User: The target is 5-hydroxyisourate hydrolase, and the binder is a nanobody. Both chains are numbered sequentially as shown.
Target sequence: MSTLSTHVLDAVSGNPATGMRVEVQSRSQTGADPQTVGSGTTNDDGRVAELVPEGLAPGDYRIVFATGEWFAAQGVTGFYPEVAITFTVDEERHYHVPVLLSPFAFSTYRGS
Starting nanobody: EVQLVESGGGLVQAGGSLRLSCVASGITISNHELAWYRQPPGNERDWVATIMGVVTVYADSVKGRFTVSRDNAKNTLYLQMNSLEPEDTATYYCWDYDDRIWGQGTLVTVSS

The two are predicted to dock like this:
């Protein structure tokens, strides 16, 4: 079983994005509804160290960041009600899927 | 002992360039999330740039003039600073988000 973490930075300030809700959904074969397999809230470092405590089997997943409510809590107008990133788990390892977030742009990459 | 050591600072004329280095020892930083910060005289530390994986983001004040990069073989983070302005005068620090450690700083002075 694989493990999953994230880190969210506010790319305007370079500071951690604290208190952001994050949800992970499985993507089954074509036609099946996604299932929530884990969730968390970013801590003071902007991290959720273990998003799926039961582990991830091989497959496609979607990690969803509640960016809209986070922007609203900051008093900031942002473009993204949410940010959702689909990724593949195809070997047993730790996966890190972070986000560098601005009000009108974001970046992500596969970390370790 | 884990350390980050910055170098490459100095006195430079406005419009000039410098390249700063941050060498890590006691850890390997090739997969770490890293940043440059700067502290102008008498002011708080301001974020400059972040590199996470292959993704780079910059503070608005330096965008287009500064480039962050790393050399995994040398365990080193770089900041290339072009078109320097007197407002860039500061002590520059590297920061490792993973280990939460600061470097010692290197002073950059930009004269008119």
């Amino acid at each position: 079983m694989s493990t999953l973490s994230t880190h969210v930075l506010d790319a305007v300030s370079g500071n951690p994005a604290t208190g952001m809700r994050v949800e992970v959904q499985s993507r089954s074969q074509t036609g099946a509804d996604p299932q929530t397999v884990g969730s968390g809230t970013t801590n003071d470092d902007g991290r959720v160290a273990e998003l799926v405590p039961e582990g991830l089997a091989p497959g496609d997943y979607r990690i969803v960041f509640a960016t809209g409510e986070w922007f609203a809590a900051q008093g900031v107008t942002g473009f993204y009600p949410e940010v959702a990133i689909t990724f593949t788990v195809d070997e047993e390892r730790h996966y890190h899927v972070p986000v560098l977030l601005s009000p009108f742009a974001f970046s992500t990459y596969r970390g370790s | 002992e884990v350390q980050l050591v910055e170098s490459g600072g100095g006195l430079v004329q406005a419009g000039g360039s410098l390249r700063l280095s941050c060498v890590a020892s006691g850890i390997t930083i090739s997969n770490h999330e890293l940043a440059w910060y700067r502290q102008p005289p008498g002011n708080e530390r301001d974020w400059v740039a972040t590199i996470m994986g292959v993704v780079t983001v910059y503070a608005d004040s330096v965008k287009g003039r500064f480039t962050v990069s790393r050399d995994n073989a040398k365990n080193t983070l770089y900041l290339q600073m072009n078109s320097l302005e007197p407002e860039d005068t500061a002590t520059y620090y590297c920061w490792d988000y993973d280990d939460r450690i600061w470097g010692q700083g290197t002073l950059v002075t930009v004269s008119s």
What does the CDR2 swap Val54→Pro do?

Reply: Everything here is computed, not measured: the structures are models, and each outcome rests on a structure prediction model's score for the interface, not on an assay. In this first step, Val54→Pro is predicted to bind better than the starting design, so it becomes the working design. The binder's Val54 makes no steady contact with the target. Pro54 rests against the target's Tyr109, in a loop at the edge of the site. Proline's compact, nonpolar ring probably suits an aromatic neighbor.

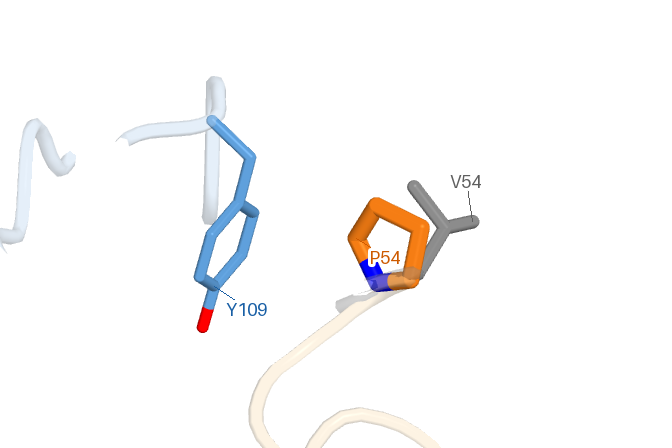
Close-up of Val54→Pro, with the old side chain in gray, the new one in orange and the target's Tyr109 in blue. In every panel, a dashed line is a polar contact in that particular model; a bond that most other predictions lack is treated as absent in the text.

User: Next, three swaps together on the working design: Asn31→His in CDR1, with Gly53→Asn and Val55→Ile in CDR2. What happens?

Reply: The trio is predicted to bind far worse, and the working design stays as it was. Before the change, the binder's Asn31 has only marginal contact with the target's Ser112. Gly53 uses its backbone to hydrogen-bond the target's Tyr109, and Val55 sits against the target's Leu100 and Ser107. With all three swaps, the model no longer places the nanobody with confidence, so there are no new contacts to interpret. All three new side chains are larger, and crowding is one possible reason, but this step cannot say which swap does the harm.

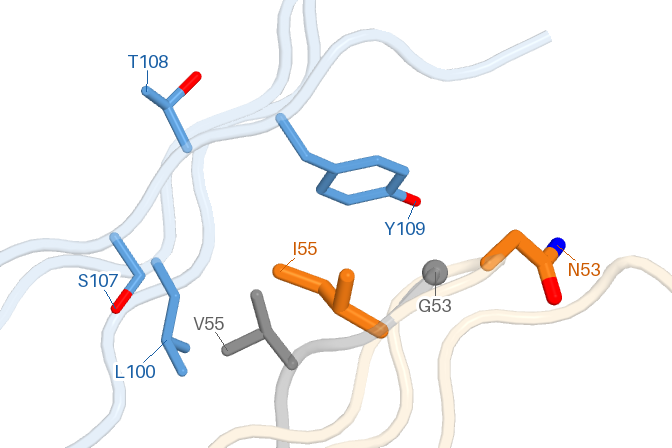
Close-up of Val55→Ile and Gly53→Asn, with the target's Leu100, Ser107, Thr108 and Tyr109.

User: And Glu33→Asp in CDR1, Pro54→Leu in CDR2 and Asp98→Gly in CDR3, all at once?

Reply: That combination is also predicted to bind far worse, so none of it is kept. In the working design, the binder's Glu33 is busy: it hydrogen-bonds the target's His7, His96 and Tyr109, lies against His7 and forms a salt bridge with Arg47. Pro54 touches the target's Tyr109, while Asp98 has only a weak contact with Arg47. After the swaps the model finds no reliable placement. Aspartate keeps the charge of glutamate but is shorter, and glycine has no side chain to offer Arg47. Either could matter, as could the loss of Pro54; the three effects can't be separated.

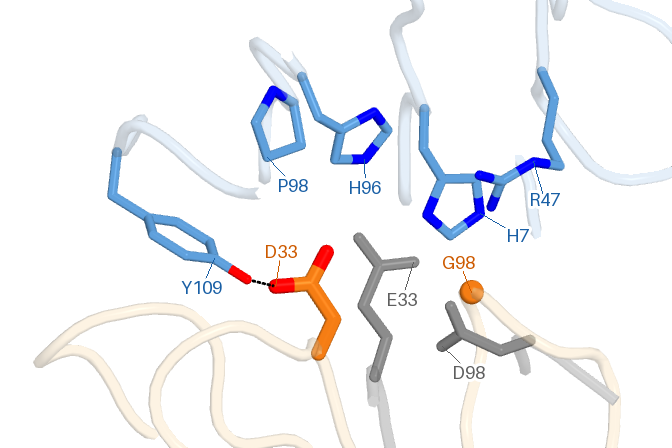
Close-up of Glu33→Asp and Asp98→Gly, with the target's His7, Arg47, His96, Pro98 and Tyr109.

User: Try Met52→Arg and Gly53→Asp in CDR2 along with Tyr97→Leu in CDR3.

Reply: The result is again predicted to bind far worse, and the working design is unchanged. The binder's Met52 lies among the target's Leu9, Pro98, Leu100 and Tyr109, a largely nonpolar patch. Gly53 supplies its backbone hydrogen bond to Tyr109. Tyr97 covers the target's His7 and Leu9, and its side chain hydrogen-bonds the backbone of Gly14; its own backbone also bonds to Arg47. With the swaps in place, no trustworthy pose remains. A charged arginine is a poor match for a greasy patch, and leucine lacks tyrosine's hydroxyl, so there are several plausible causes and no way to rank them.

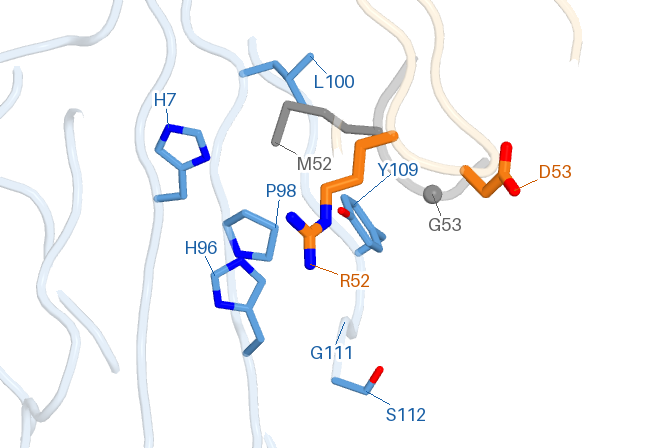
Close-up of Met52→Arg and Gly53→Asp, laid onto the earlier design's pose, with the target's His7, His96, Pro98, Leu100, Tyr109, Gly111 and Ser112.

User: What about a single swap in CDR3, Arg100→Lys?

Reply: It is predicted to bind better, and Lys100 joins the working design. Yet the listed contacts are the same before and after: either side chain lies along the target's Asp45, a loop residue, and forms a salt bridge with it. A positive charge opposite a negative one makes sense in both cases, but the contacts don't show why lysine comes out ahead.

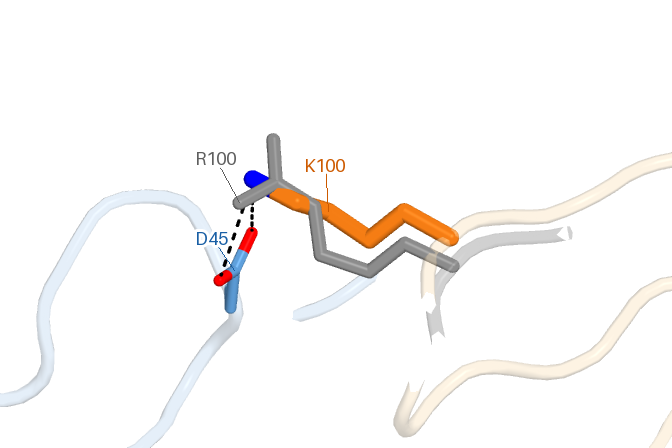
Close-up of Arg100→Lys beside the target's Asp45.

User: Now Gly53→Leu on its own, in CDR2.

Reply: This swap is predicted to bind far worse, so Gly53 stays. Here the change stands alone, and the effect belongs to position 53. The glycine's contribution is a backbone hydrogen bond to the target's Tyr109; with leucine, the model loses any confident placement of the binder. The likely reason is size: a bulky side chain now has to fit where there was none.

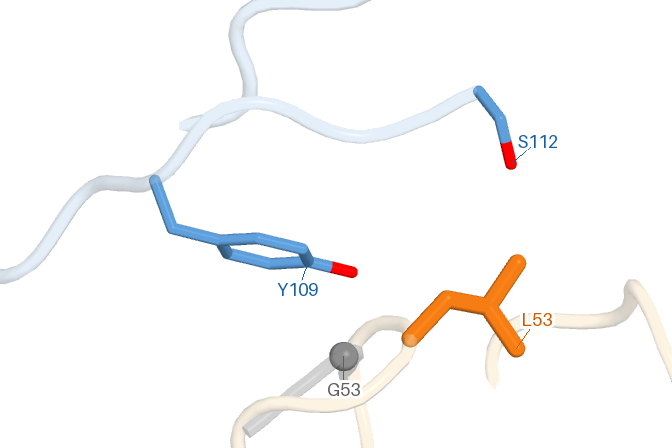
Close-up of Gly53→Leu, with the target's Tyr109 and Ser112.

User: And Asp98→Phe in CDR3?

Reply: Predicted to bind far worse, it is not carried forward. In the current model, the binder's Asp98 forms a salt bridge with the target's Arg47, a strand residue. Phe98 still lies against Arg47 but, being nonpolar, gives it neither an opposite charge nor a hydrogen bond, which may be part of the cost. There are losses nearby too: the binder's Thr50 lets go of the target's Leu9, and Met52 lets go of His7.

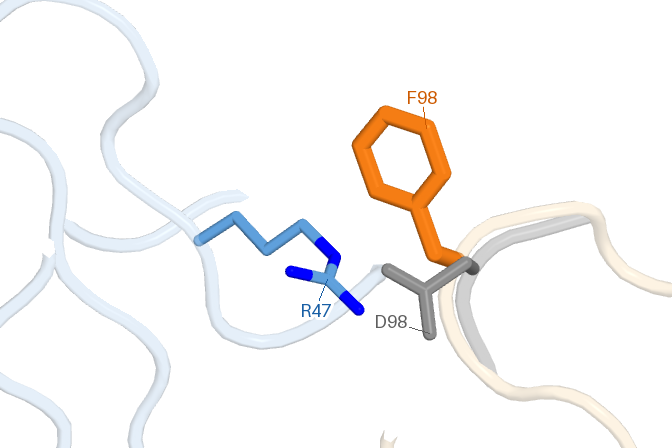
Close-up of Asp98→Phe beside the target's Arg47.

User: Back in CDR1, what does Glu33→His do?

Reply: It is predicted to bind far worse, and Glu33 remains. His33 keeps a good share of the old contacts, still hydrogen-bonding the target's His7 and Tyr109 and lying against His7. It loses the hydrogen bond to His96 and the salt bridge with Arg47. Elsewhere, the binder's Met52 gains Val99 but gives up His7, and Thr50 gives up Leu9. Histidine can carry a positive charge, which would sit badly near Arg47, though that is only a possible reason for so large a drop.

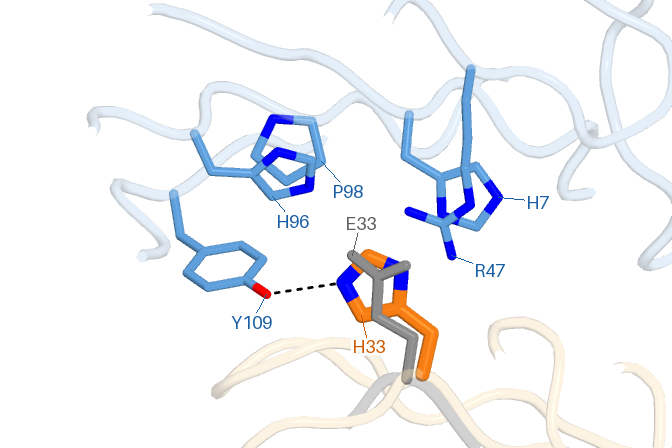
Close-up of Glu33→His, with the target's His7, Arg47, His96, Pro98 and Tyr109.

User: Then a triple: Glu33→Pro in CDR1 with Val55→Leu and Val57→Ala in CDR2.

Reply: Together they are predicted to bind better, and all three enter the working design. The contacts make this a surprise at position 33, where Pro33 keeps only the packing against the target's His7 and gives up every hydrogen bond and the salt bridge. Leu55 holds the target's Leu100, Ser107 and Tyr109 and adds Thr108, as a slightly larger nonpolar side chain might. Ala57, though smaller, still touches Ala11 and Leu100. Other contacts thin out: the binder's Met52 and Tyr97 leave His7, and Thr50 leaves Leu9. The gain belongs to the trio, and no single swap can claim it.

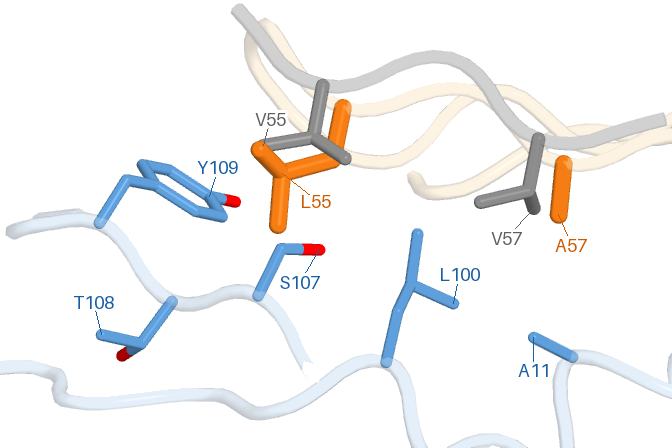
Close-up of Val55→Leu and Val57→Ala, with the target's Ala11, Leu100, Ser107, Thr108 and Tyr109.

User: From there, Met52→Val in CDR2?

Reply: It is predicted to bind worse, so Met52 is retained. The methionine reaches the target's Leu9, Pro98, Val99, Leu100 and Tyr109; the valine keeps only Tyr109. Both are nonpolar, so the probable difference is length, with valine too short to cover the patch.

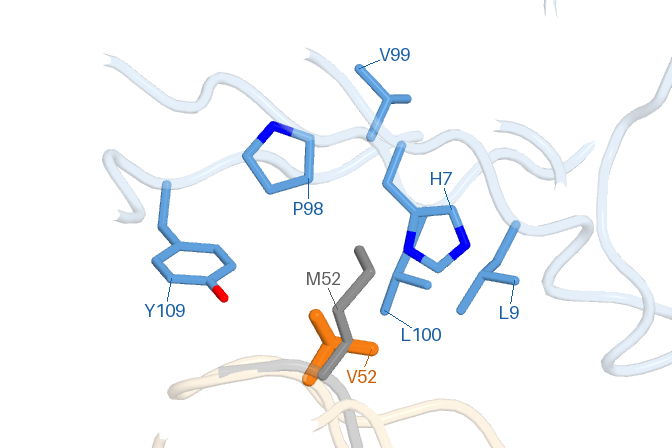
Close-up of Met52→Val, with the target's His7, Leu9, Pro98, Val99, Leu100 and Tyr109.

User: Another triple: Gly53→His and Ala57→Ile in CDR2, Tyr97→Val in CDR3.

Reply: These swaps are predicted to bind far worse as a set, and the working design does not change. They replace the glycine whose backbone bonds to the target's Tyr109, the small alanine against Ala11 and Leu100, and the tyrosine that covers Leu9 and hydrogen-bonds the backbone of Gly14. No dependable pose survives. Position 53 is a fair suspect, since leucine there was costly on its own, but valine's lack of a hydroxyl at 97 may hurt as well.

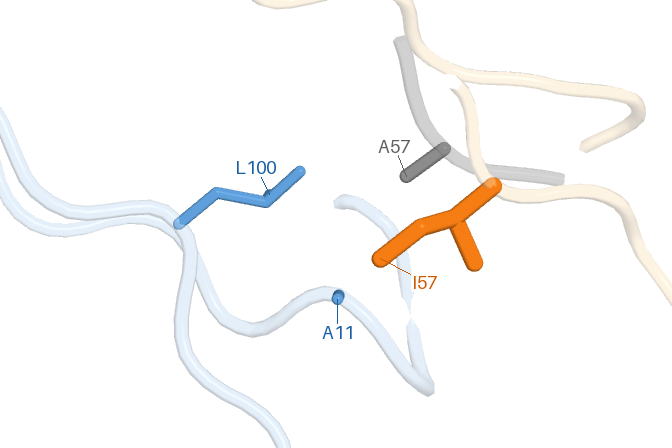
Close-up of Ala57→Ile, with the target's Ala11 and Leu100.

User: And Thr50→Tyr and Leu55→Ile in CDR2 with Asp98→Glu in CDR3?

Reply: The prediction is far worse binding, and all three are dropped. The binder's Thr50 makes only slight contact with the target's Leu9 and Gly14, Leu55 packs against Leu100, Ser107, Thr108 and Tyr109, and Asp98 pairs with Arg47. The model can't settle on a pose for the variant. Glutamate preserves the negative charge and isoleucine is still nonpolar, so the much bulkier tyrosine at 50 is perhaps the most drastic change, but nothing here isolates it.

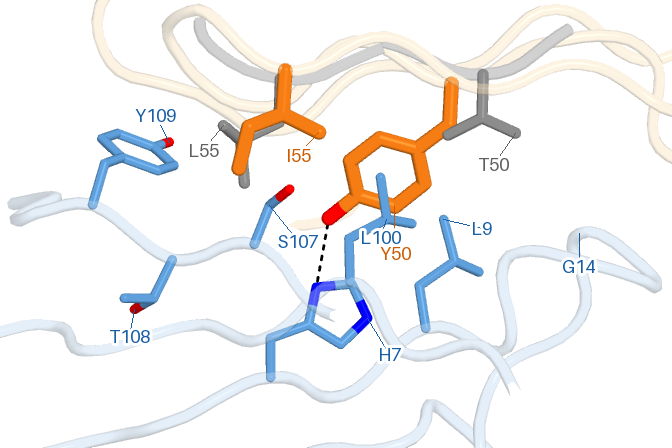
Close-up of Leu55→Ile and Thr50→Tyr, with the target's His7, Leu9, Gly14, Leu100, Ser107, Thr108 and Tyr109.

User: What if Asp98 becomes Ser, alone?

Reply: Predicted binding is about the same, so the working design keeps Asp98. The salt bridge with the target's Arg47 gives way to a hydrogen bond from Ser98. A small polar side chain seems able to satisfy the arginine here without a full charge.

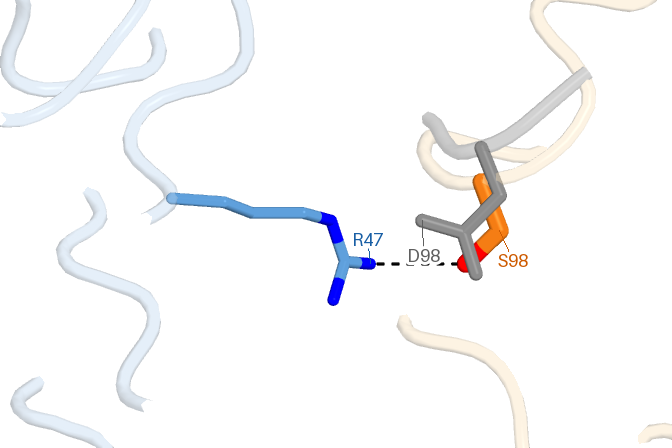
Close-up of Asp98→Ser beside the target's Arg47.

User: Leu55→Met in CDR2?

Reply: This one is predicted to bind about equally well, and Leu55 stays. Met55 touches the same four target residues: Leu100, Ser107, Thr108 and Tyr109. Around it, the binder's Met52 picks up His7 but loses Leu100 and Tyr109, and Gly53's backbone bond to Tyr109 disappears. Two nonpolar side chains of similar size are likely to be near equivalents at this spot.

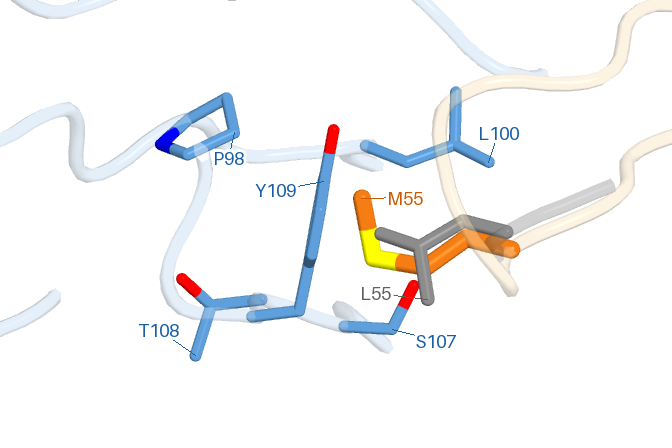
Close-up of Leu55→Met, with the target's Pro98, Leu100, Ser107, Thr108 and Tyr109.

User: Pro33→Gln in CDR1?

Reply: It is predicted to bind worse, and Pro33 is kept. Both side chains lie against the target's His7, and the binder's Met52 even gains contact with that histidine. The contacts therefore don't account for the drop. Glutamine is polar but forms no listed hydrogen bond here, which may count against it.

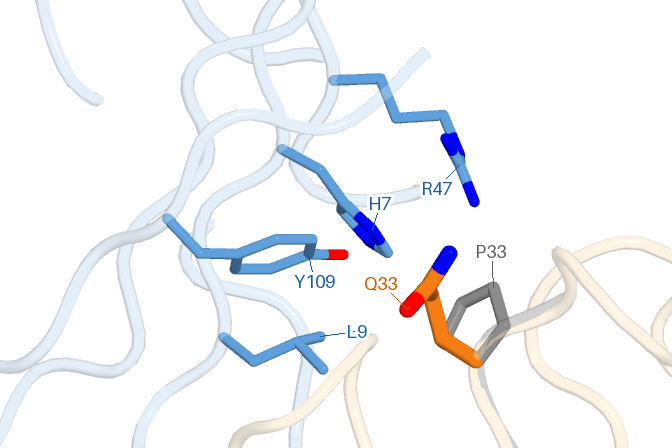
Close-up of Pro33→Gln, with the target's His7, Leu9, Arg47 and Tyr109.

User: Leu55→Tyr, then?

Reply: No real change is predicted in binding, and the working design stands. Tyr55 keeps the target's Ser107 and Tyr109 but loses Leu100 and Thr108. Nearby, the binder's Met52 gains His7 and loses Pro98, while Pro33 comes away from His7. An aromatic ring beside Tyr109 may make up for the contacts lost.

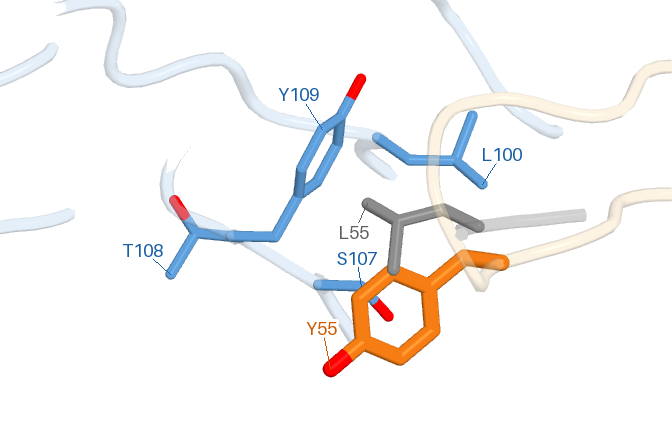
Close-up of Leu55→Tyr, with the target's Leu100, Ser107, Thr108 and Tyr109.

User: And Tyr97→Thr in CDR3?

Reply: Alone, this swap is predicted to bind far worse, so Tyr97 remains. The tyrosine packs against the target's Leu9 and hydrogen-bonds the backbone of Gly14. Thr97 loses both and touches Pro16 instead. The binder's Pro33 gains Leu9 and Met52 gains His7, but Met52 loses Tyr109, as does Gly53's backbone. Threonine also has a hydroxyl, so the likelier shortfall is its small size and missing aromatic ring.

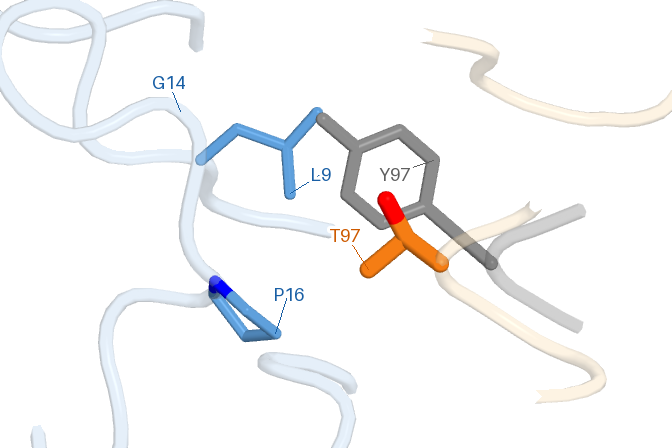
Close-up of Tyr97→Thr, with the target's Leu9, Gly14 and Pro16.

User: Which design is best overall?

Reply: The best is the working design reached with the Glu33→Pro/Val55→Leu/Val57→Ala step, which also carries Val54→Pro and Arg100→Lys. It is predicted to bind far better than the starting nanobody, with a confidently modelled interface.
Final nanobody: EVQLVESGGGLVQAGGSLRLSCVASGITISNHPLAWYRQPPGNERDWVATIMGPLTAYADSVKGRFTVSRDNAKNTLYLQMNSLEPEDTATYYCWDYDDKIWGQGTLVTVSS

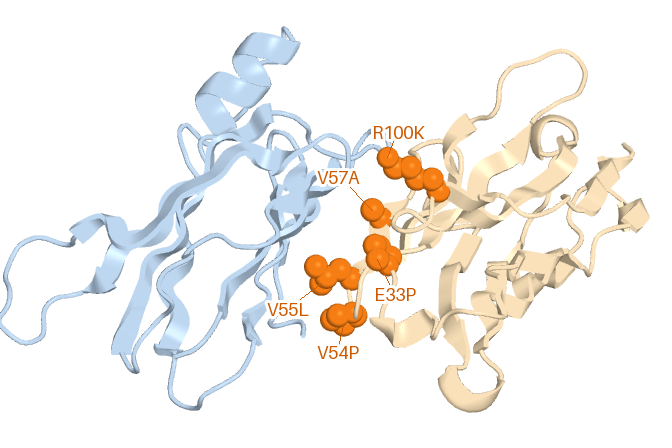
The whole final complex, with the target in pale blue, the binder in pale orange and the side chains that differ from the start as orange spheres.

User: So what does this target want from a binder?

Reply: The predictions favor a mostly nonpolar CDR2 surface, framed by a few polar contacts from CDR3.

In CDR2, position 52 wants a long nonpolar side chain: methionine spans the target's Leu9, Pro98, Val99, Leu100 and Tyr109, and valine falls short. Position 53 should stay glycine, whose backbone can bond to Tyr109; leucine alone is very costly, and Asn, Asp and His appear only in failed combinations. Proline suits position 54, against Tyr109. Position 55 is more forgiving, with Leu, Met and Tyr predicted to be about equal. Small alanine works at 57, though it arrived as part of a trio.

In CDR3, Tyr97 deserves protection for its contact with Leu9 and its bond to the backbone of Gly14. Position 98 wants a small polar partner for Arg47, either Asp or Ser, and not Phe. Position 100 wants a positive charge facing Asp45, with Lys favored over Arg.

Position 33, in CDR1, is less certain. Proline succeeded there only alongside two other swaps, but replacing it with glutamine is predicted to hurt, as was putting histidine in place of the original glutamate. The framework's Trp47, which packs against the target's Ala11 to Gly14 loop, was never varied, so keeping it is the cautious choice.

Above all, avoid bulk at 53, a shortened side chain at 52 and the loss of the tyrosine at 97.